Refining a nanobody against Cas2

The starting design is a 117-residue nanobody set against the CRISPR-associated endoribonuclease Cas2 from Planctomycetota. Every complex here is a computer model, and every outcome is a prediction drawn from it rather than a measurement.

Target: MSRYVAAYDIARNSRRDRVARILREYGRRVQRSVFEIDIDPEDLNDLQLRIGSLLARDDRFDFFPIDVRFPQRRLSWQRNPLVDSCVIVIG

Starting nanobody: QVQLVESGGGLVQAGGSLRLSCAASGISSSIAYMAWYRQDPGKQRALVARITRRGYIRYDDSVKGRFTISRDNAKNTVHLQMNSLKPEDTAVYYCNAATKYTDDEYWGQGTQVTVSS

Predicted structure:
Amino acid sequence: MSRYVAAYDIARNSRRDRVARILREYGRRVQRSVFEIDIDPEDLNDLQLRIGSLLARDDRFDFFPIDVRFPQRRLSWQRNPLVDSCVIVIG
Amino acid sequence: QVQLVESGGGLVQAGGSLRLSCAASGISSSIAYMAWYRQDPGKQRALVARITRRGYIRYDDSVKGRFTISRDNAKNTVHLQMNSLKPEDTAVYYCNAATKYTDDEYWGQGTQVTVSS
Repeated sequence: MSRYVAAYDIARNSRRDRVARILREYGRRVQRSVFEIDIDPEDLNDLQLRIGSLLARDDRFDFFPIDVRFPQRRLSWQRNPLVDSCVIVIG
Repeated sequence: QVQLVESGGGLVQAGGSLRLSCAASGISSSIAYMAWYRQDPGKQRALVARITRRGYIRYDDSVKGRFTISRDNAKNTVHLQMNSLKPEDTAVYYCNAATKYTDDEYWGQGTQVTVSS
């Protein structure tokens, strides 16, 4: 099981909604265009192909790996009352 | 009208087991994920376990190996099997669900779990 931040910049609403629908199969939205997902490494290639088939030339999409060994190092501000246990709330 | 109804909470001795269940009703579309959160007095709700529609599971580190989340997609039901319970597992547990097509999240009213030493 690997964990990623998926971040994107997609201009057309229909493509953006379809990308979000796919990402919800693996995790949840944490910012307007940012998801946090969990995926087995052997499934990552198929996810990349599904996303890639939806992107237009000027769209941007990135996966950034999350180091799950040190969850306490994640910091957040102004979170919704839903907080993952790996987050220290300051405020 | 969407409703999440938790059941299975209660009082149990340390080392014991409980099985929490949550049934979602009034949802006309597929559920993308279901989860269990806990809330301690004076704190924000914290994730205990989440299961996505594809079956990807996340556990809080403190419950790995002791708790098991599962879902029955046909019944829109999620379960949390809680084994080897400890007094620090004492909290109100909330069921959470989100639909496939929106960012709307739904919450149950909570079920108390109390683990005595």

Numbering runs sequentially along each chain, not by an antibody scheme. The nanobody's CDR3 loop lies along a basic patch, target Arg21, Arg24, Arg28 and Arg29. CDR2 reaches target Glu25, Tyr26 and the acidic stretch around Asp38, while the framework rests on target Pro81 and Leu82. Each step mutates the template, the best design so far, and is compared with it.

The first step changes Thr52 to Ile and Arg58 to Ser, both in CDR2, and predicted affinity decreases. Thr52 hydrogen-bonds to the backbone of target Glu25, and Arg58 forms salt bridges with target Glu36 and Asp38. Isoleucine has no hydroxyl and serine no charge, but the variant cannot be placed reliably, and neither mutation can be blamed alone.

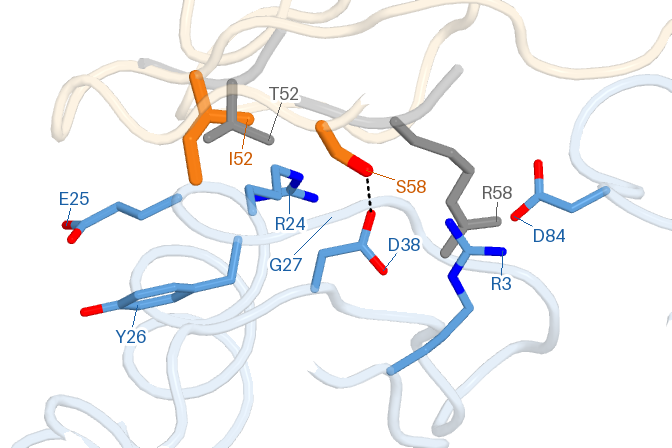
Thr52 to Ile and Arg58 to Ser near target Arg3, Glu25, Tyr26 and Asp38, with old side chains gray, new ones orange and target residues blue. Throughout, dashed lines are the polar contacts of just the one model drawn; some don't hold up in repeat predictions, and the text doesn't count them.

Arg50 to Trp, also in CDR2, comes out behind in the prediction. The arginine lies against target Arg28, a like charge, but pairs with target Asp84. Tryptophan yields no dependable pose, perhaps because a bulky, neutral ring cannot replace a flexible polar partner.

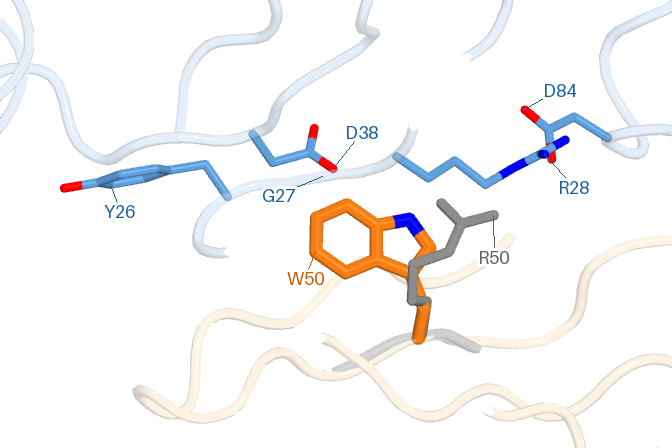
Arg50 to Trp, laid onto the template's pose, near target Tyr26, Arg28, Asp38 and Asp84.

With Tyr33 to Leu in CDR1, the modelled interaction gets weaker. The tyrosine rests against target Arg28, and the leucine variant's placement is uncertain. A purely aliphatic side chain may suit this charged surface poorly.

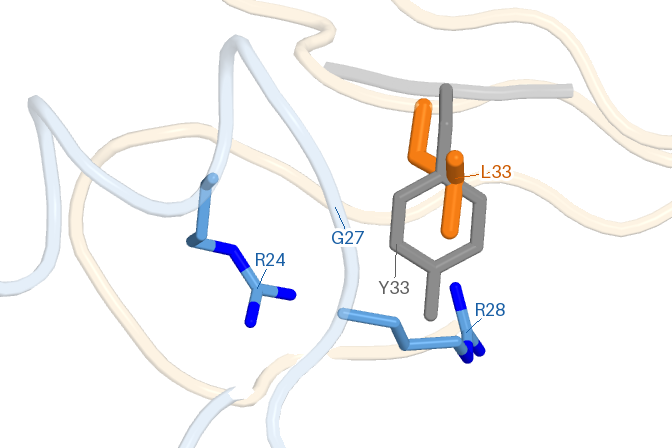
Tyr33 to Leu beside target Arg24, Gly27 and Arg28.

Changing Tyr101 to Trp in CDR3 lowers predicted affinity. Tyrosine lies against target Arg21, and although tryptophan can also stack on arginine, no convincing pose emerges. The fit may depend on the ring's size and shape.

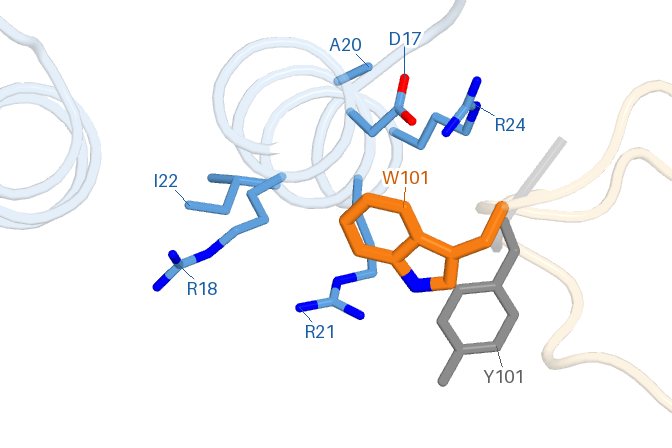
Tyr101 to Trp, laid onto the template's pose, near target Arg21 and Arg24.

Thr99 to Asn, in the same loop, comes out ahead in the prediction. Both side chains only graze target Arg24, so the contacts do not explain the gain. Asn99 joins the template.

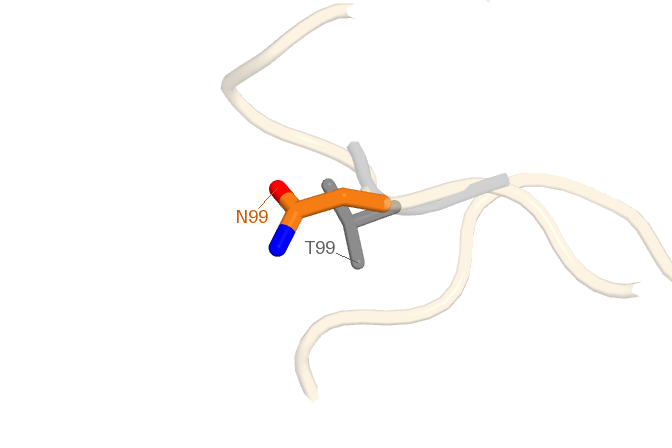
Thr99 to Asn, with no target residue close enough to be drawn.

Next, Thr102 to Tyr makes the modelled interaction much weaker. This CDR3 residue hydrogen-bonds to target Arg24 through its backbone. Tyrosine has the same backbone atoms, yet the pose becomes unreliable, suggesting that a larger side chain disturbs how the loop sits.

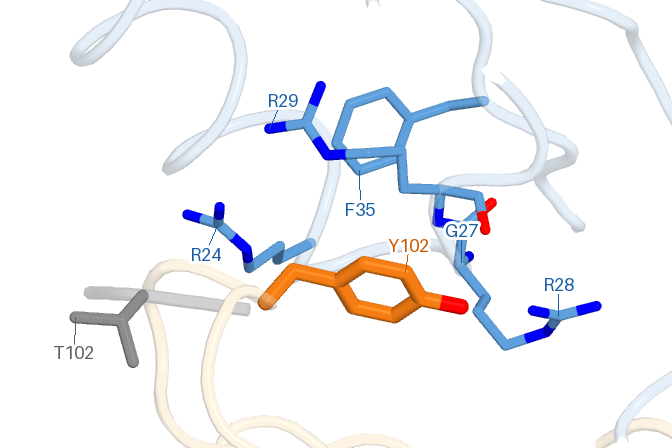
Thr102 to Tyr, laid onto the template's pose, near target Arg24, Arg28 and Arg29.

Predicted affinity increases with Arg58 to Tyr. The arginine makes salt bridges with acidic target residues but sits close to target Arg3. Tyrosine instead lies against target Met1, Asp38, Ile39 and Asp40, and the nanobody shifts. Framework Tyr37 and Gln44 gain contact with target Val83, while Tyr33 leaves target Arg28 and Thr52 loses its hydrogen bond. Broad packing without the nearby repulsion plausibly outweighs the lost salt bridges. Tyr58 is carried forward.

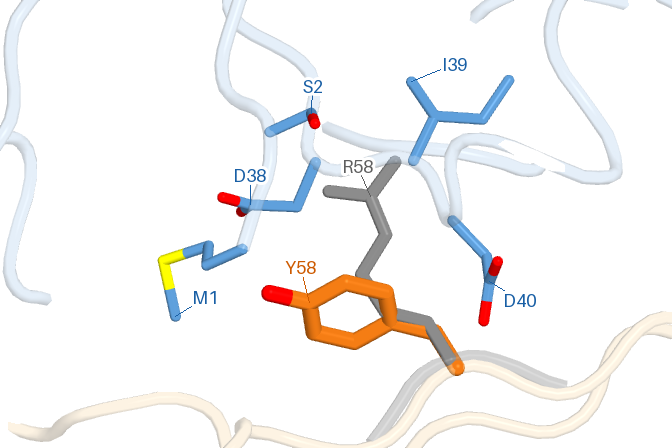
Arg58 to Tyr, with the old binder laid onto the new pose, near target Met1, Asp38, Ile39 and Asp40.

Arg53 to Ile, in CDR2, falls far behind in the prediction. The arginine has no steady contact with the target, and the variant has no trustworthy pose, so the contacts offer no explanation.

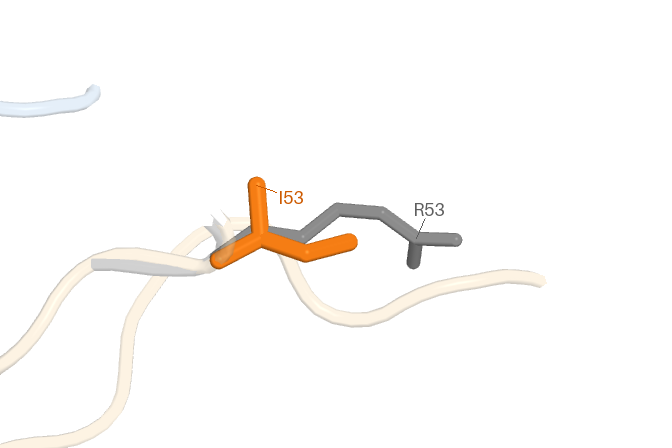
Arg53 to Ile, laid onto the template's pose, with no target residue close enough to be drawn.

With Thr102 to Gln, predicted affinity decreases sharply. Glutamine is polar like threonine, but the model can no longer seat the nanobody with confidence. Threonine's short, branched shape may be what holds the backbone against target Arg24.

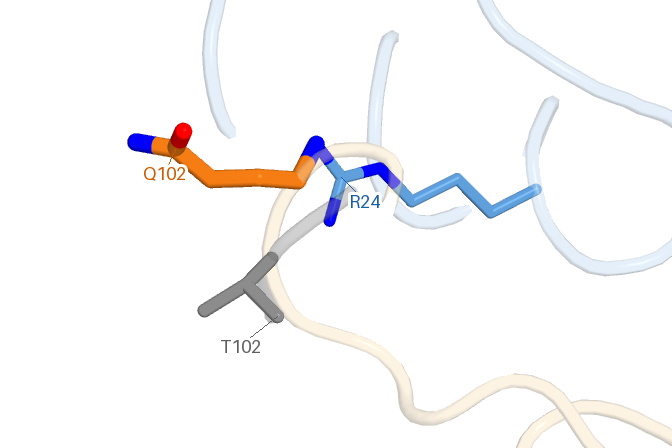
Thr102 to Gln beside target Arg24.

Pairing Tyr58 to Lys with Thr102 to Glu leaves the modelled interaction much weaker. The new charges look complementary, with lysine near target Asp38 and Asp40 and glutamate near target Arg24, but no reliable pose results. The pair gives up both the ring at 58 and the compact residue at 102, and their effects cannot be separated.

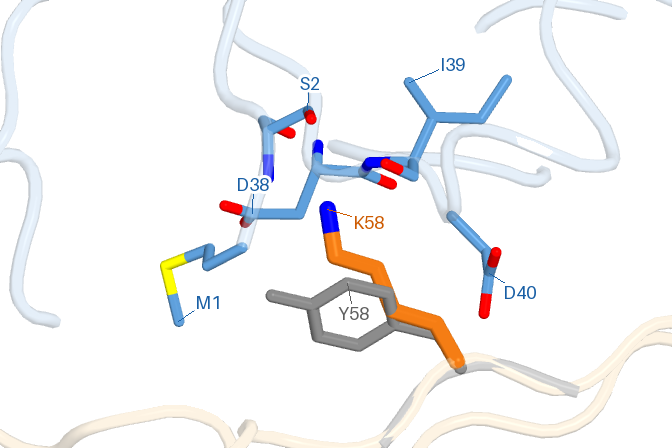
Tyr58 to Lys, laid onto the template's pose, near target Met1, Asp38, Ile39 and Asp40.

Thr52 to Trp together with Asp103 to Tyr brings a large drop in predicted affinity. Thr52 touches target Glu25, and Asp103 in CDR3 forms salt bridges with target Arg24 and Arg29. Crowding at the first position or lost charge at the second could account for the uncertain pose.

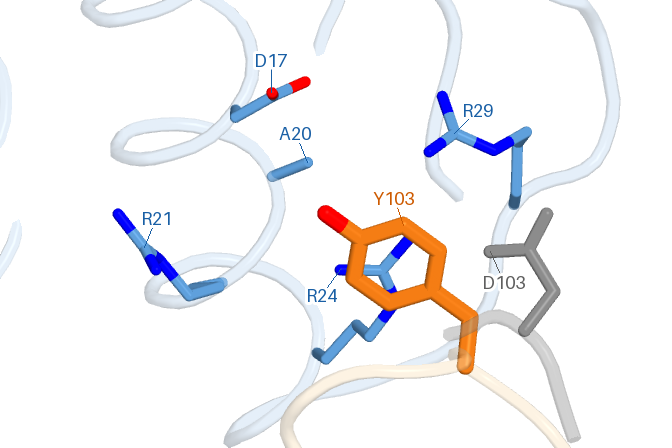
Asp103 to Tyr, laid onto the template's pose, near target Arg21, Arg24 and Arg29.

Asn96 to Asp, at the base of CDR3, comes out far behind in the prediction. Asparagine only brushes target Arg28, and an acid might be expected to attract it, yet the variant finds no convincing placement. So faint a contact does not explain the loss.

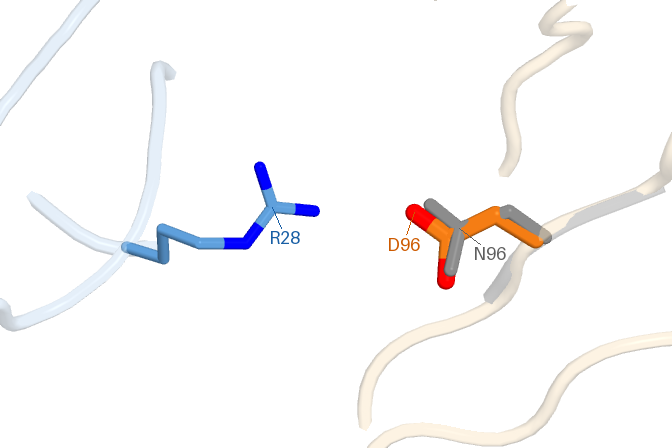
Asn96 to Asp, laid onto the template's pose, near target Arg28.

The modelled interaction gets much weaker with Ala32 to Leu in CDR1. Alanine sits against target Arg24 with just a methyl group. The leucine variant cannot be positioned with confidence, possibly for lack of room.

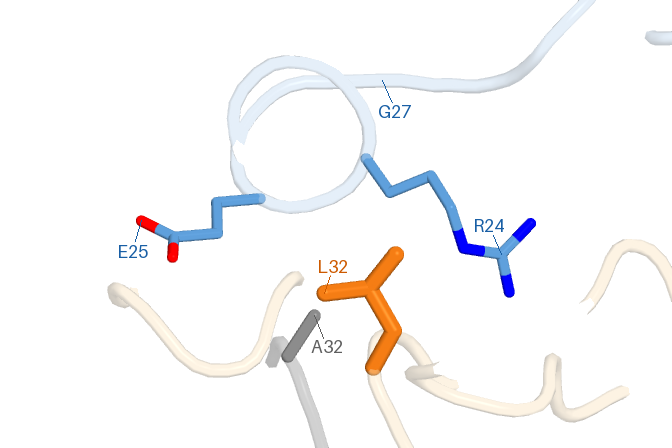
Ala32 to Leu beside target Arg24, Glu25 and Gly27.

With Thr52 to Ser, predicted affinity increases greatly. Threonine merely touches target Glu25 in this template, whereas serine both touches it and forms a hydrogen bond. Shedding the methyl group probably lets the hydroxyl turn toward its partner, a reading consistent with the setbacks when Ile or Trp occupies this position. Ser52 enters the template.

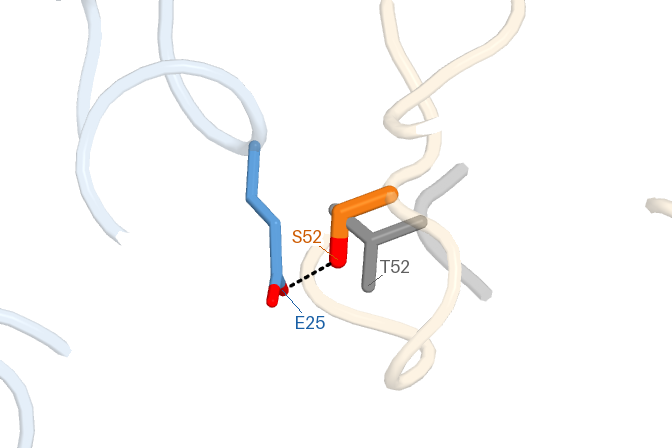
Thr52 to Ser beside target Glu25.

Combining Tyr33 to Ile with Asn96 to Thr puts the design far behind in the prediction. Tyr33 now covers target Arg24, Glu25 and Gly27, but isoleucine reaches only Glu25. Thr96 loses the faint touch on target Arg28, and Ala32 comes away from target Arg24. The thinner packing may explain the loss, though neither mutation is tested alone.

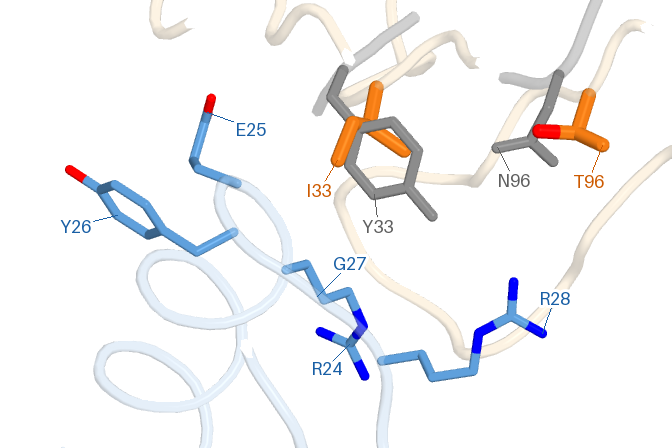
Tyr33 to Ile and Asn96 to Thr near target Arg24, Glu25, Gly27 and Arg28.

Tyr33 to Arg with Lys100 to Arg makes the modelled interaction stronger. Arg33 keeps contact with target Glu25 and hydrogen-bonds to the backbone of target Gly27. In CDR3, Arg100 retains the lysine's backbone bond to target Arg24 and adds packing on target Arg21. The nanobody's Arg50 also trades a salt bridge with target Asp38 for a bond to that residue's backbone. The new arginines lie near like charges, target Arg28 and Arg21, but the added contacts seem to compensate. Both mutations are kept and share the credit.

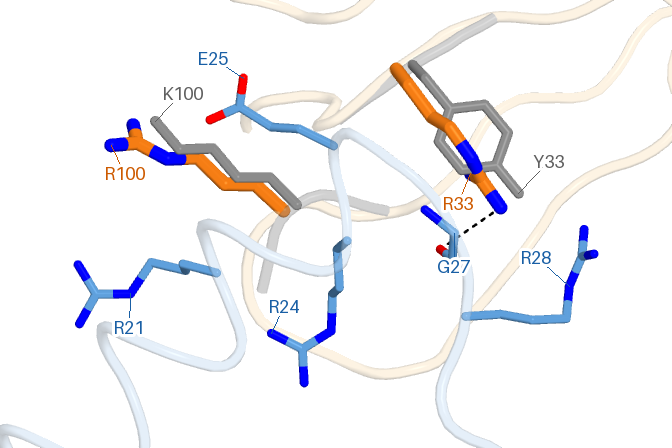
Tyr33 to Arg and Lys100 to Arg near target Arg21, Arg24, Glu25, Gly27 and Arg28.

Predicted affinity falls steeply with Arg54 to Val and Tyr101 to Val. Arg54 in CDR2 lies against the target's Arg50 despite their like charge, and Tyr101 against target Arg21. Val54 makes no steady contact, Val101 only skims target Arg21 and Arg24, and framework Arg45 loses its packing on target Leu82. One or both valines are probably too short.

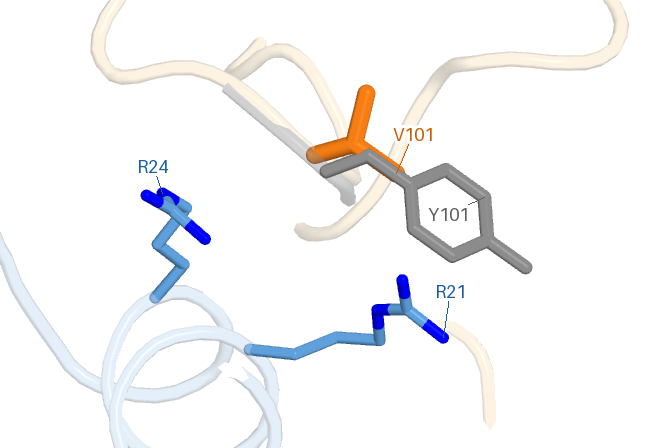
Tyr101 to Val beside target Arg21 and Arg24.

Ser28 to Thr in CDR1, along with Arg53 to Ile, comes out about level in the prediction. Position 28 makes no steady contact either way. Ile53 settles against target Glu25, which the arginine hardly reaches, and the nanobody's Asp61 gains contact with target Met1. Ile53 fares far worse alone on an earlier template, so its effect apparently depends on the surrounding sequence. The template stays as it is.

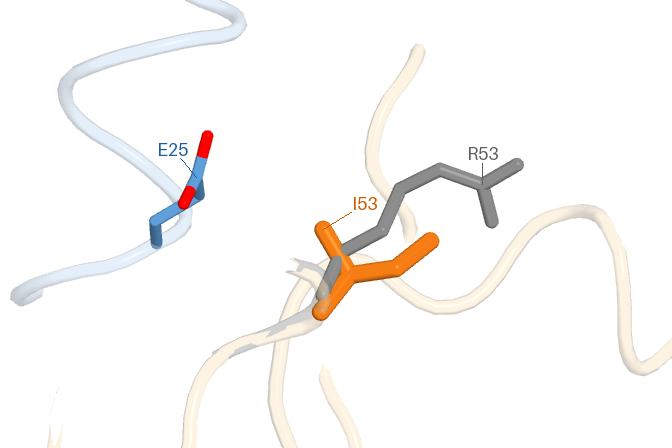
Arg53 to Ile beside target Glu25.

The best design carries Tyr33 to Arg, Thr52 to Ser, Arg58 to Tyr, Thr99 to Asn and Lys100 to Arg. Its predicted affinity is far above that of the start, and its interface is modelled with confidence.

Final nanobody: QVQLVESGGGLVQAGGSLRLSCAASGISSSIARMAWYRQDPGKQRALVARISRRGYIYYDDSVKGRFTISRDNAKNTVHLQMNSLKPEDTAVYYCNAANRYTDDEYWGQGTQVTVSS

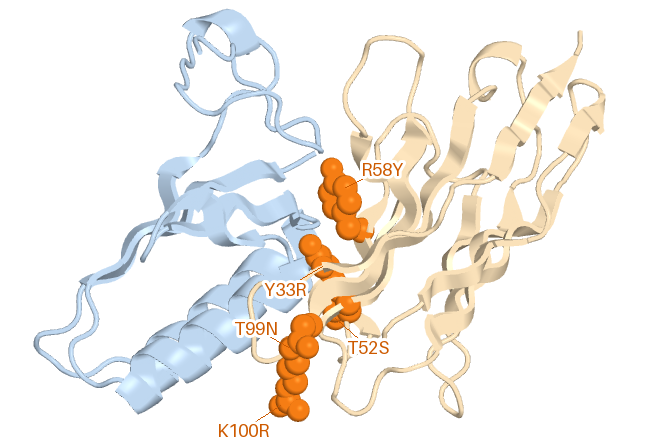
The whole final complex, with the target pale blue, the binder pale orange and side chains that differ from the start as orange spheres.

Against the target's basic patch, the predictions favor a CDR3 with acids at 103, for target Arg24 and Arg29, and at 105, for target Arg28. They keep Thr102 for the backbone bond to target Arg24, with Tyr101 and Arg100 covering target Arg21. Around target Glu25, they favor a small hydroxyl at 52, a small residue at 32, and a long hydrogen-bond donor at 33, whose benefit appears only alongside Arg100. The nanobody's Arg50 bonds to the target backbone, its Arg54 reaches the target's Arg50, and Tyr58 covers target Asp38 and Ile39. Framework residues 37, 44, 45 and 107 hold the target loop from Pro81 to Asp84. Two asparagines, at 96 and 99, are preferred for reasons the contacts leave unclear.

The predictions discourage bulk at 32, 52 and 102, aliphatic side chains at 33, and tryptophan at 50 or 101. They also caution against choosing by charge alone, since acids placed near target arginines at 96 and 102 bring no gain, while arginines that add packing or hydrogen bonds can be accommodated there at 33 and 100.